Phosphopantetheine adenylyltransferase is an enzyme of coenzyme A biosynthesis, and the target here is a version from Clostridia. The site combines a helical surface rich in leucines with a more polar region of loops and strands. The binder is an 86-residue minibinder that meets it with two helices. All structures and binding effects below are computed, and none has been measured.

Target sequence: MKVMLFPGTFDPFTRGHRDIARRASRLCDKLVVAVMENAAKTPLFTPEERVELIKLSLKNDGLENVEVVAWGGLLVDLYQQLGCCASVRGIRSESDFRYESEHALANRLLYSGYDAVLLPCRDDLSLISSSMVKEVGSYGGDISKMVPAEIIDLVKEKLLKGRN

Starting binder sequence: DDDDDDFDDFDDDERRELLRRFLRPYDQYFFEYIDNGDDDDDFPEVSRFFRAFLELLRSGDSESNLKDLMRAIKDFEDFVERLRKR

The two are predicted to dock like this:
């Protein structure tokens, strides 16, 4: 049984993240999407809220092999507990590749079974980021092409409350 | 035996614990920045830390390697604090 791990902060989950999750789910028997606790002083969403947003975002994709969890510890500890064969991340640039490679090397120093699979992001989604969603949405801009349709209103509402 | 010995003040468990301590901010801060996709961001403190740590593992706990690691730790902690303020 091949288990893959897709970790991220997902604050919020974007169409870019959704594309990676869909593609990764086809490479394994089970995909675990893991919301990693971010260190931001005031995250937009709690880890539990982010888990629910991801579940909603993927609801209509017909994916039967995807589980979504929150994790407050080290990525490598979750990876070992789940018996993963690889973690998966999307890359958009040479700098992404460098940082993902450094992170993978560090995790292999802790656990020699750690490995990473890096998927090139779709060209039309590569400029979408969680911070762009936050910036555009905080000014009342249109985020409908940036986040999955299922969560647009939830993200808009959260950002408009934060304007003040 | 003790001449030119690797005066290893850290055993493997201690080295793993030190690395775990520094991976924690990576999993929380740099993961977020990678997700946000700012191509112009550069985190030389991250690379410097991992290089210093790898050199200590590869060639032992010499005074030079420990000094390099301690400096890299300080720079990394200062950088993480600056990120917390962003």
């Amino acid at each position: 049984m091949k288990v893959m791990l897709f970790p991220g902060t997902f604050d919020p989950f974007t169409r870019g993240h959704r594309d990676i999750a869909r593609r990764a789910s086809r490479l394994c028997d089970k995909l675990v999407v893991a919301v990693m606790e971010n260190a931001a002083k005031t995250p937009l969403f709690t880890p539990e809220e982010r888990v629910e947003l991801i579940k909603l975002s993927l609801k209509n994709d017909g994916l039967e092999n995807v589980e979504v969890v929150a994790w407050g510890g080290l990525l490598v500890d979750l990876y070992q507990q789940l018996g993963c064969c690889a973690s998966v991340r999307g890359i958009r640039s040479e700098s992404d590749f460098r940082y993902e490679s450094e992170h993978a090397l560090a995790n292999r120093l802790l656990y020699s079974g750690y490995d990473a699979v890096l998927l090139p992001c779709r060209d039309d989604l590569s400029l979408i980021s969680s911070s762009m969603v936050k910036e555009v949405g905080s000014y009342g801009g249109d985020i409908s092409k940036m986040v999955p349709a299922e969560i647009i209103d939830l993200v808009k509402e959260k950002l408009l409350k934060g304007r003040n | 035996d003790d001449d030119d010995d690797d005066f290893d003040d850290f055993d493997d468990d201690e080295r793993r614990e030190l690395l775990r301590r520094f991976l924690r901010p990576y999993d929380q801060y740099f993961f977020e920045y990678i997700d946000n996709g700012d191509d112009d961001d550069d985190f030389p403190e991250v690379s410097r830390f991992f290089r210093a740590f790898l050199e200590l593992l590869r060639s032992g706990d010499s005074e030079s390697n420990l000094k390099d690691l301690m400096r890299a730790i300080k720079d990394f902690e200062d950088f993480v604090e600056r990120l917390r303020k962003r």

Each variant makes substitutions in the parent, meaning the best binder so far, and is compared with it.

## Variant 1: positions 35 and 57

For binding, is D35->Y + L57->F an upgrade or a downgrade?

Prediction: a large downgrade, with no reliable binding pose. In the parent's first helix, D35 hydrogen-bonds to target T9 and forms a salt bridge with target R89. In the second, L57 rests against target L109. A bulky, neutral tyrosine may suit that polar spot poorly, though the phenylalanine could also contribute.

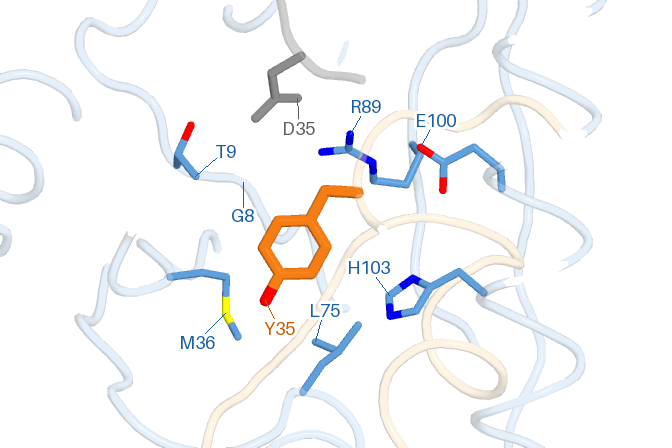
D35->Y overlaid on the parent's pose near target T9 and R89, with the old side chain gray, the new one orange and target residues blue. These views use one predicted model apiece and draw its polar contacts as dashes; the discussion ignores those that don't recur across predictions.

## Variant 2: positions 32 and 36

How is binding affected by E32->I + N36->D?

Prediction: very negatively, and the model cannot place the binder with confidence. The parent's E32 only grazes target T9, N38 and A40, while its N36 touches target S131 and makes a backbone hydrogen bond to S129. Aspartate could keep a backbone bond, so these contacts offer no clear explanation.

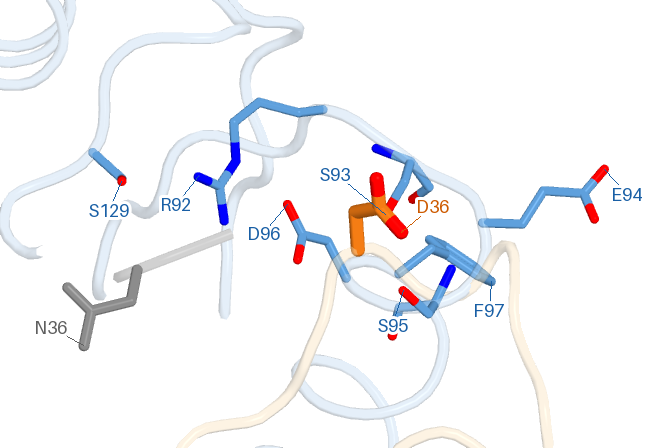
N36->D overlaid on the parent's pose near target R92, D96 and S129.

## Variant 3: positions 35 and 36

Would you expect D35->N + N36->T to destabilise the complex?

Prediction: yes, severely, leaving no dependable pose. Asparagine keeps the size of binder D35 but lacks the charge that pairs with target R89. Threonine adds a branched side chain where N36 meets target S129 and S131. Either could be responsible.

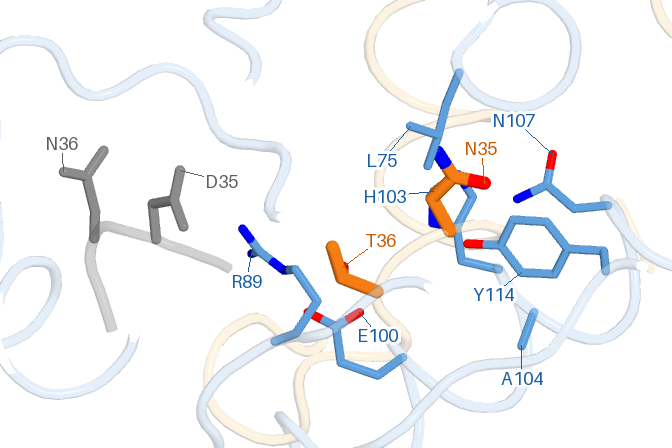
D35->N + N36->T overlaid on the parent's pose, with target R89, E100 and H103.

## Variant 4: positions 27 and 35

Should we anticipate weaker binding from D27->H + D35->E?

Prediction: yes, much weaker, with the binder's placement uncertain. The parent's D27 hydrogen-bonds to target H103 and the backbone of L75, and a histidine ring may not reproduce that arrangement. Glutamate keeps the charge at binder position 35, but its extra length may fit poorly against target T9 and R89.

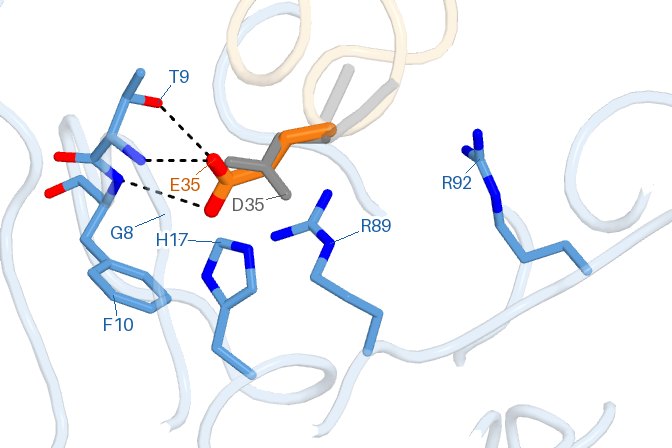
D35->E with target T9, F10, H17 and R89.

## Variant 5: positions 8 and 44

Does D8->A + P44->Q improve, impair or maintain binding?

Prediction: it likely improves it greatly, and this variant becomes the parent. Neither position, one in a loop and one in the second helix, touches the target steadily before or after.

Elsewhere, binder N36 and D38 gain hydrogen bonds to target S131, and binder R84 gains one to target K41. Binder D42 loses its salt bridge to target R98, and F43 its backbone bond to target Y99. The effect seems indirect. Replacing proline may let the helix settle differently, but neither substitution is tested alone.

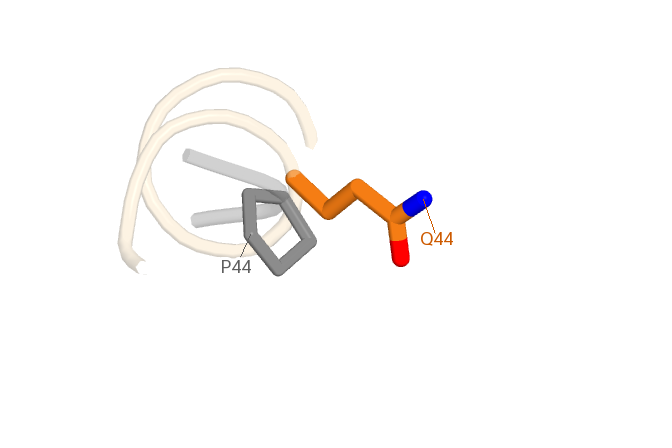
P44->Q, with no target residue near enough to draw.

## Variant 6: positions 20 and 30

How does R20->H + F30->H stack up against the parent on binding?

Prediction: far behind, with no convincing pose. Binder R20 lies across target L74 and L110 and forms a salt bridge with D77. Binder F30 nestles against target R89, Y99, E100 and H103. Histidine is shorter than arginine, usually neutral, and more polar than phenylalanine, so both sets of contacts may suffer.

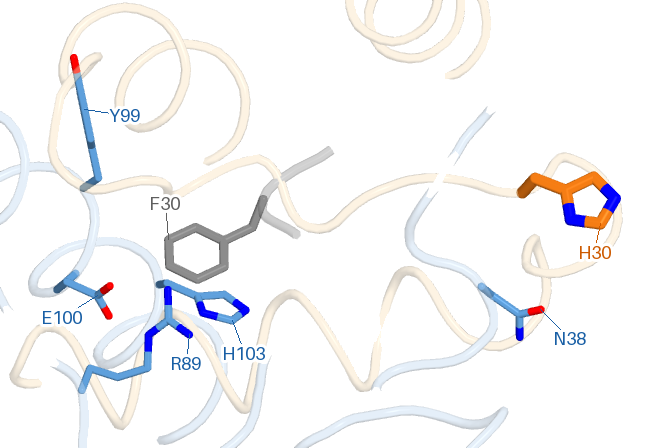
F30->H overlaid on the parent's pose among target R89, Y99, E100 and H103.

## Variant 7: positions 26 and 54

Is Y26->K + L54->F an upgrade or a downgrade for binding?

Prediction: a steep downgrade, and no trustworthy complex emerges. In the parent, Y26 leans on target H103 and A106, and L54 on target L109. Phenylalanine stays hydrophobic, whereas lysine trades a flat ring for a flexible, charged chain. That makes lysine the likelier, though unproven, cause.

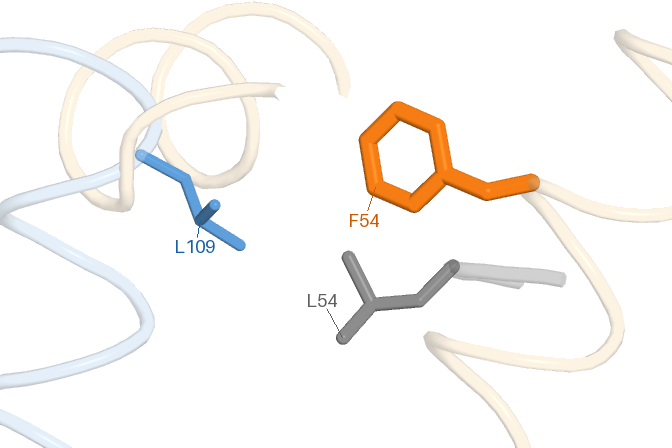
L54->F overlaid on the parent's pose beside target L109.

## Variant 8: positions 20 and 31

What does R20->S + F31->Y do to binding?

Prediction: it weakens it. Serine at binder position 20 loses the salt bridge to target D77 and only brushes L74 and L110, plausibly because it is so short. Binder Y31 keeps the old ring's contacts with target P7, G8, M36 and H103 and adds R89, but loses A39, L75 and a backbone bond to T9. The bond from binder R84 to target K41 also goes.

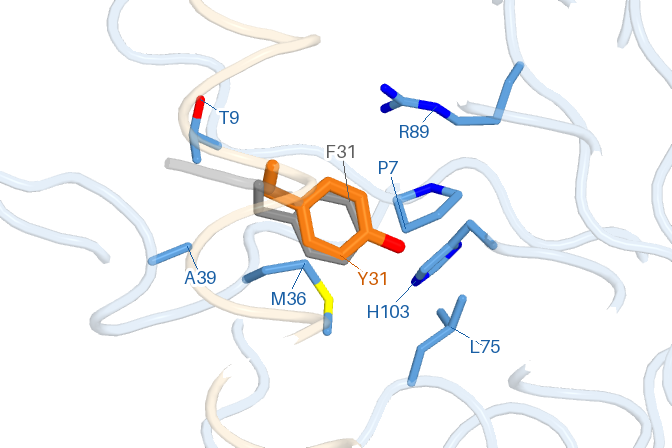
F31->Y among target P7, M36, R89 and H103.

## Variant 9: positions 23 and 50

Would you expect L23->G + F50->L to destabilise the complex?

Prediction: yes, greatly. Binder L23 covers target A106 and L110, whereas glycine hardly reaches anything but L74. Binder F50 spans target E102, L105, A106 and L109, and leucine keeps only A106. Binder R20 also loses touch with target L110. The likely cause is thinner hydrophobic packing, perhaps compounded by glycine loosening the first helix.

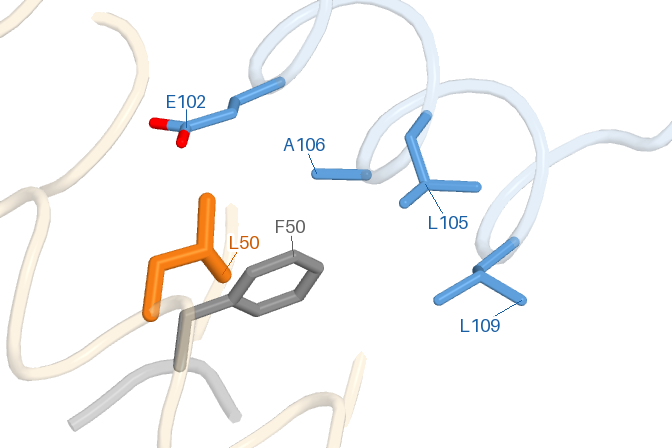
F50->L facing target E102, L105, A106 and L109.

## Variant 10: positions 26 and 34

Should we anticipate weaker binding from Y26->N + I34->V?

Prediction: yes, by a wide margin, and the pose is unresolved. The parent's Y26 contacts target H103 and A106, and its I34 contacts target Y99. Both replacements are smaller and may leave those surfaces poorly covered.

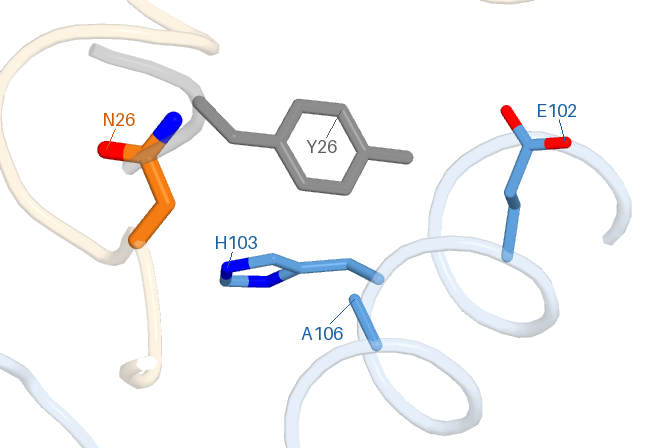
Y26->N overlaid on the parent's pose near target E102, H103 and A106.

## Variant 11: positions 36 and 43

Does N36->D + F43->M improve, impair or maintain binding?

Prediction: it likely maintains it, so the parent stays. Like the asparagine before it, binder D36 hydrogen-bonds to target S131. Binder M43 keeps the phenylalanine's contact with target Y99 but not E102. Binder Y26 gains a bond to the backbone of target H103, while the bonds from binder D38 to S131 and R84 to K41 disappear.

Aspartate seems tolerable at position 36, which casts suspicion on E32->I in variant 2, although the parent differs.

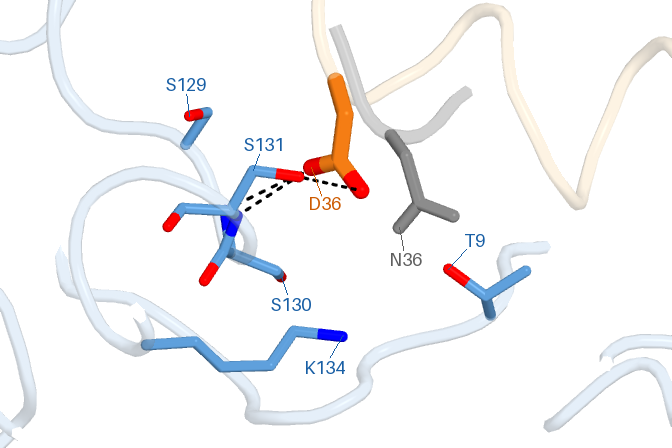
N36->D near target S129, S130 and S131.

## Variant 12: positions 26 and 32

Where does Y26->T + E32->I stand against the parent on binding?

Prediction: far behind, without a credible pose. Threonine removes the binder ring that meets target H103 and A106. The parent's E32 only skims target A39, A40 and K41, so its contacts reveal little. Both substitutions introduce beta-branched residues, which the first helix may accommodate less well.

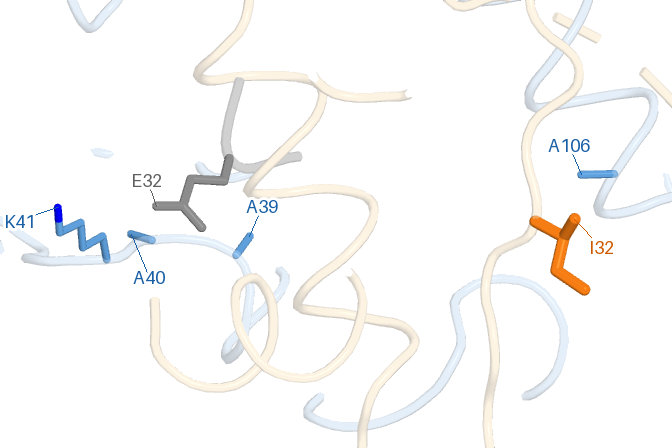
E32->I overlaid on the parent's pose near target A39, A40 and K41.

## Variant 13: positions 26 and 54

For binding, is Y26->F + L54->Y an upgrade or a downgrade?

Prediction: neither, just a sideways move that is not kept. Binder F26 retains target H103 and A106 and adds E102, while Y54 meets target L109 as leucine does. This suggests that the ring at position 26 matters more than its hydroxyl, and that position 54 has room for an aromatic.

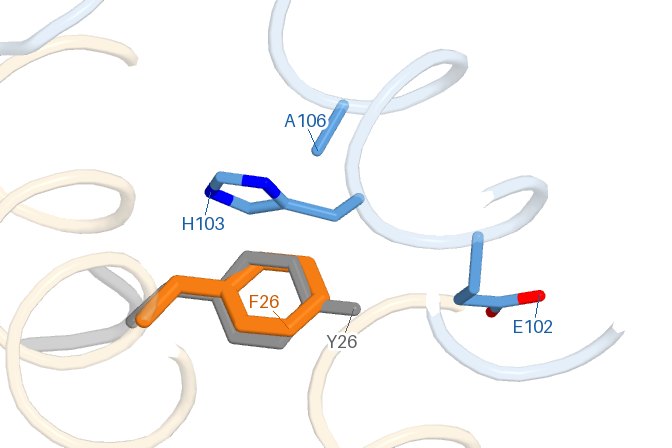
Y26->F against target E102, H103 and A106.

## Variant 14: positions 20 and 26

How is binding affected by R20->Y + Y26->L?

Prediction: negatively. Binder Y20 still covers target L74 and L110, but a neutral hydrogen bond replaces the salt bridge to D77. Binder L26 keeps target H103 and loses A106. A new contact between binder F43 and target R98 apparently does not compensate.

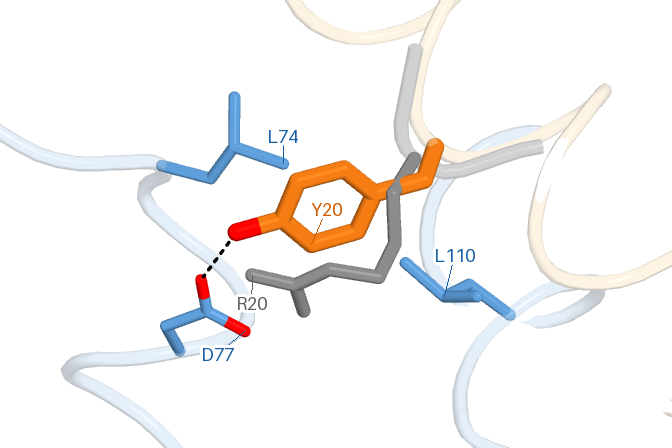
R20->Y with target L74, D77 and L110.

## Variant 15: positions 7 and 27

Would you expect F7->V + D27->Q to destabilise the complex?

Prediction: no, the complex is likely stabilised, and this becomes the parent. Binder position 7 sits in a loop with no steady target contact either way. At position 27, glutamine gives up aspartate's bond to target H103, keeps the one to the L75 backbone, adds one to the G73 backbone and rests on L74.

Binder D35 also gains bonds to target H17 and the F10 backbone, while N36 loses its backbone bond to target S131. Glutamine's longer reach and ability to both donate and accept hydrogen bonds plausibly help, but F7->V may share the credit.

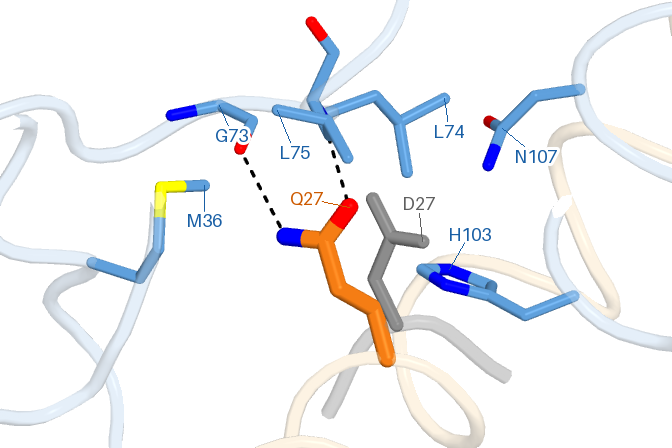
D27->Q beside target G73, L74, L75 and H103.

## Variant 16: positions 16 and 20

Should we anticipate weaker binding from R16->W + R20->Y?

Prediction: yes, far weaker, and the model finds no pose it trusts. Binder R16 scarcely reaches target L110, while R20 packs against L74 and L110 and pairs with D77. Tyrosine cannot form that salt bridge. It does keep a pose in variant 14, on the previous parent, so the bulky tryptophan may add to the damage.

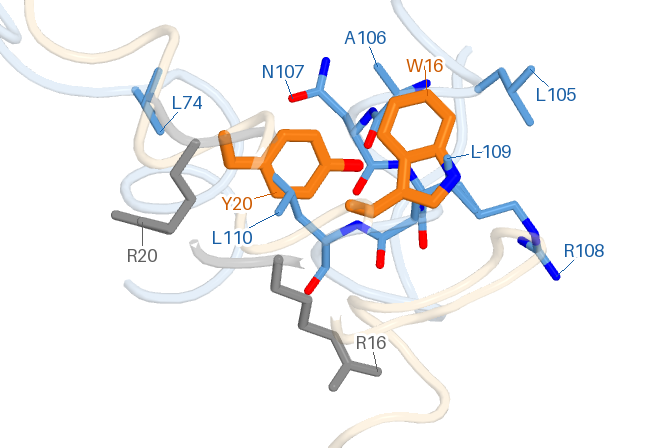
R16->W + R20->Y overlaid on the parent's pose near target L74, L109 and L110.

## Variant 17: positions 28 and 34

Does Q28->V + I34->L improve, impair or maintain binding?

Prediction: it likely maintains it, and the parent is unchanged. Binder V28 sits against target N38, A39 and A40, which glutamine only grazes. Binder L34 preserves the backbone bond to target R92 and adds packing on Y99 and E100. Binder D35 loses a hydrogen bond to target T9, which may offset those gains.

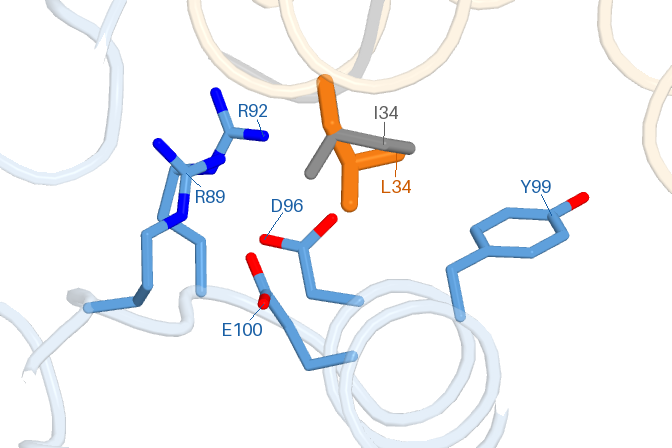
I34->L near target R92, Y99 and E100.

## Variant 18: positions 30 and 31

How does F30->Y + F31->L stack up against the parent on binding?

Prediction: roughly level, so it is not adopted. Binder Y30 keeps target E100 and H103, loses Y99 and hydrogen-bonds to E100. Binder L31 keeps target M36 but exchanges P7, G8, R89 and H103 for T9, N38 and A39. Binder Y33 gains a bond to target D96, while D35 loses its bonds to target H17 and the T9 and F10 backbones. The gains and losses appear to balance.

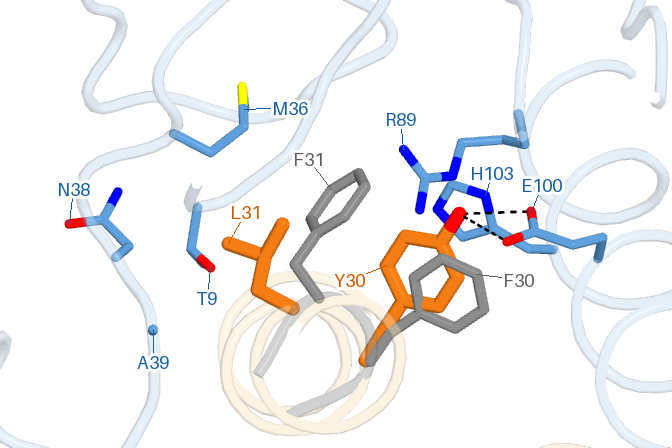
F30->Y + F31->L among target T9, M36, E100 and H103.

## What the target wants

The best design is variant 15, which carries F7->V + D8->A + D27->Q + P44->Q. It is predicted to bind far better than the start, with a confidently modelled interface.

Final binder sequence: DDDDDDVADFDDDERRELLRRFLRPYQQYFFEYIDNGDDDDDFQEVSRFFRAFLELLRSGDSESNLKDLMRAIKDFEDFVERLRKR

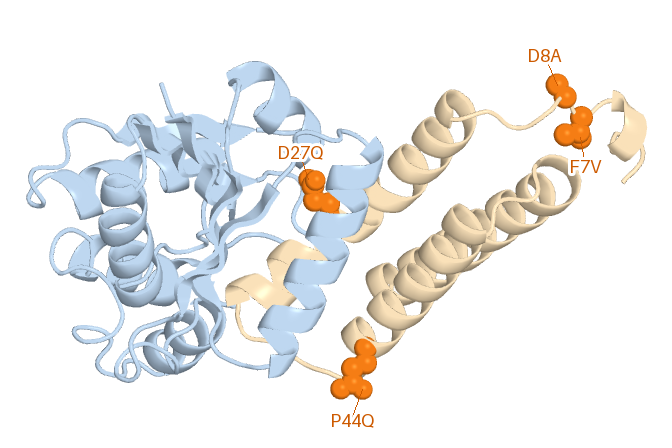
The whole final complex, with the target pale blue, the binder pale orange and side chains that differ from the start as orange spheres.

Because substitutions come in pairs, preferences at single positions are inferences. The predictions favor hydrophobic cover for the target's L74 and its helical face from Y99 to L110, supplied by binder L19, L23, F30, F43 and F50. Position 26 does best with tyrosine or phenylalanine against target H103. Position 31 fills the space by target M36, where leucine can stand in for phenylalanine, at least alongside Y30.

Among polar residues, the predictions favor arginine at binder position 20 to pair with target D77, glutamine at 27 for the backbone of target G73 and L75, and aspartate at 35 near target T9. Every variant replacing R20 or D35 is predicted to bind less well, although individual D35 bonds can come and go. Away from the interface, the A8 and Q44 pair accompanies the largest predicted gain.

The predictions argue against shrinking binder L23 and F50 together, removing the ring at position 26, or placing isoleucine at 32. Binder positions 28, 34, 36, 43 and 54 accept some changes, but with no predicted benefit.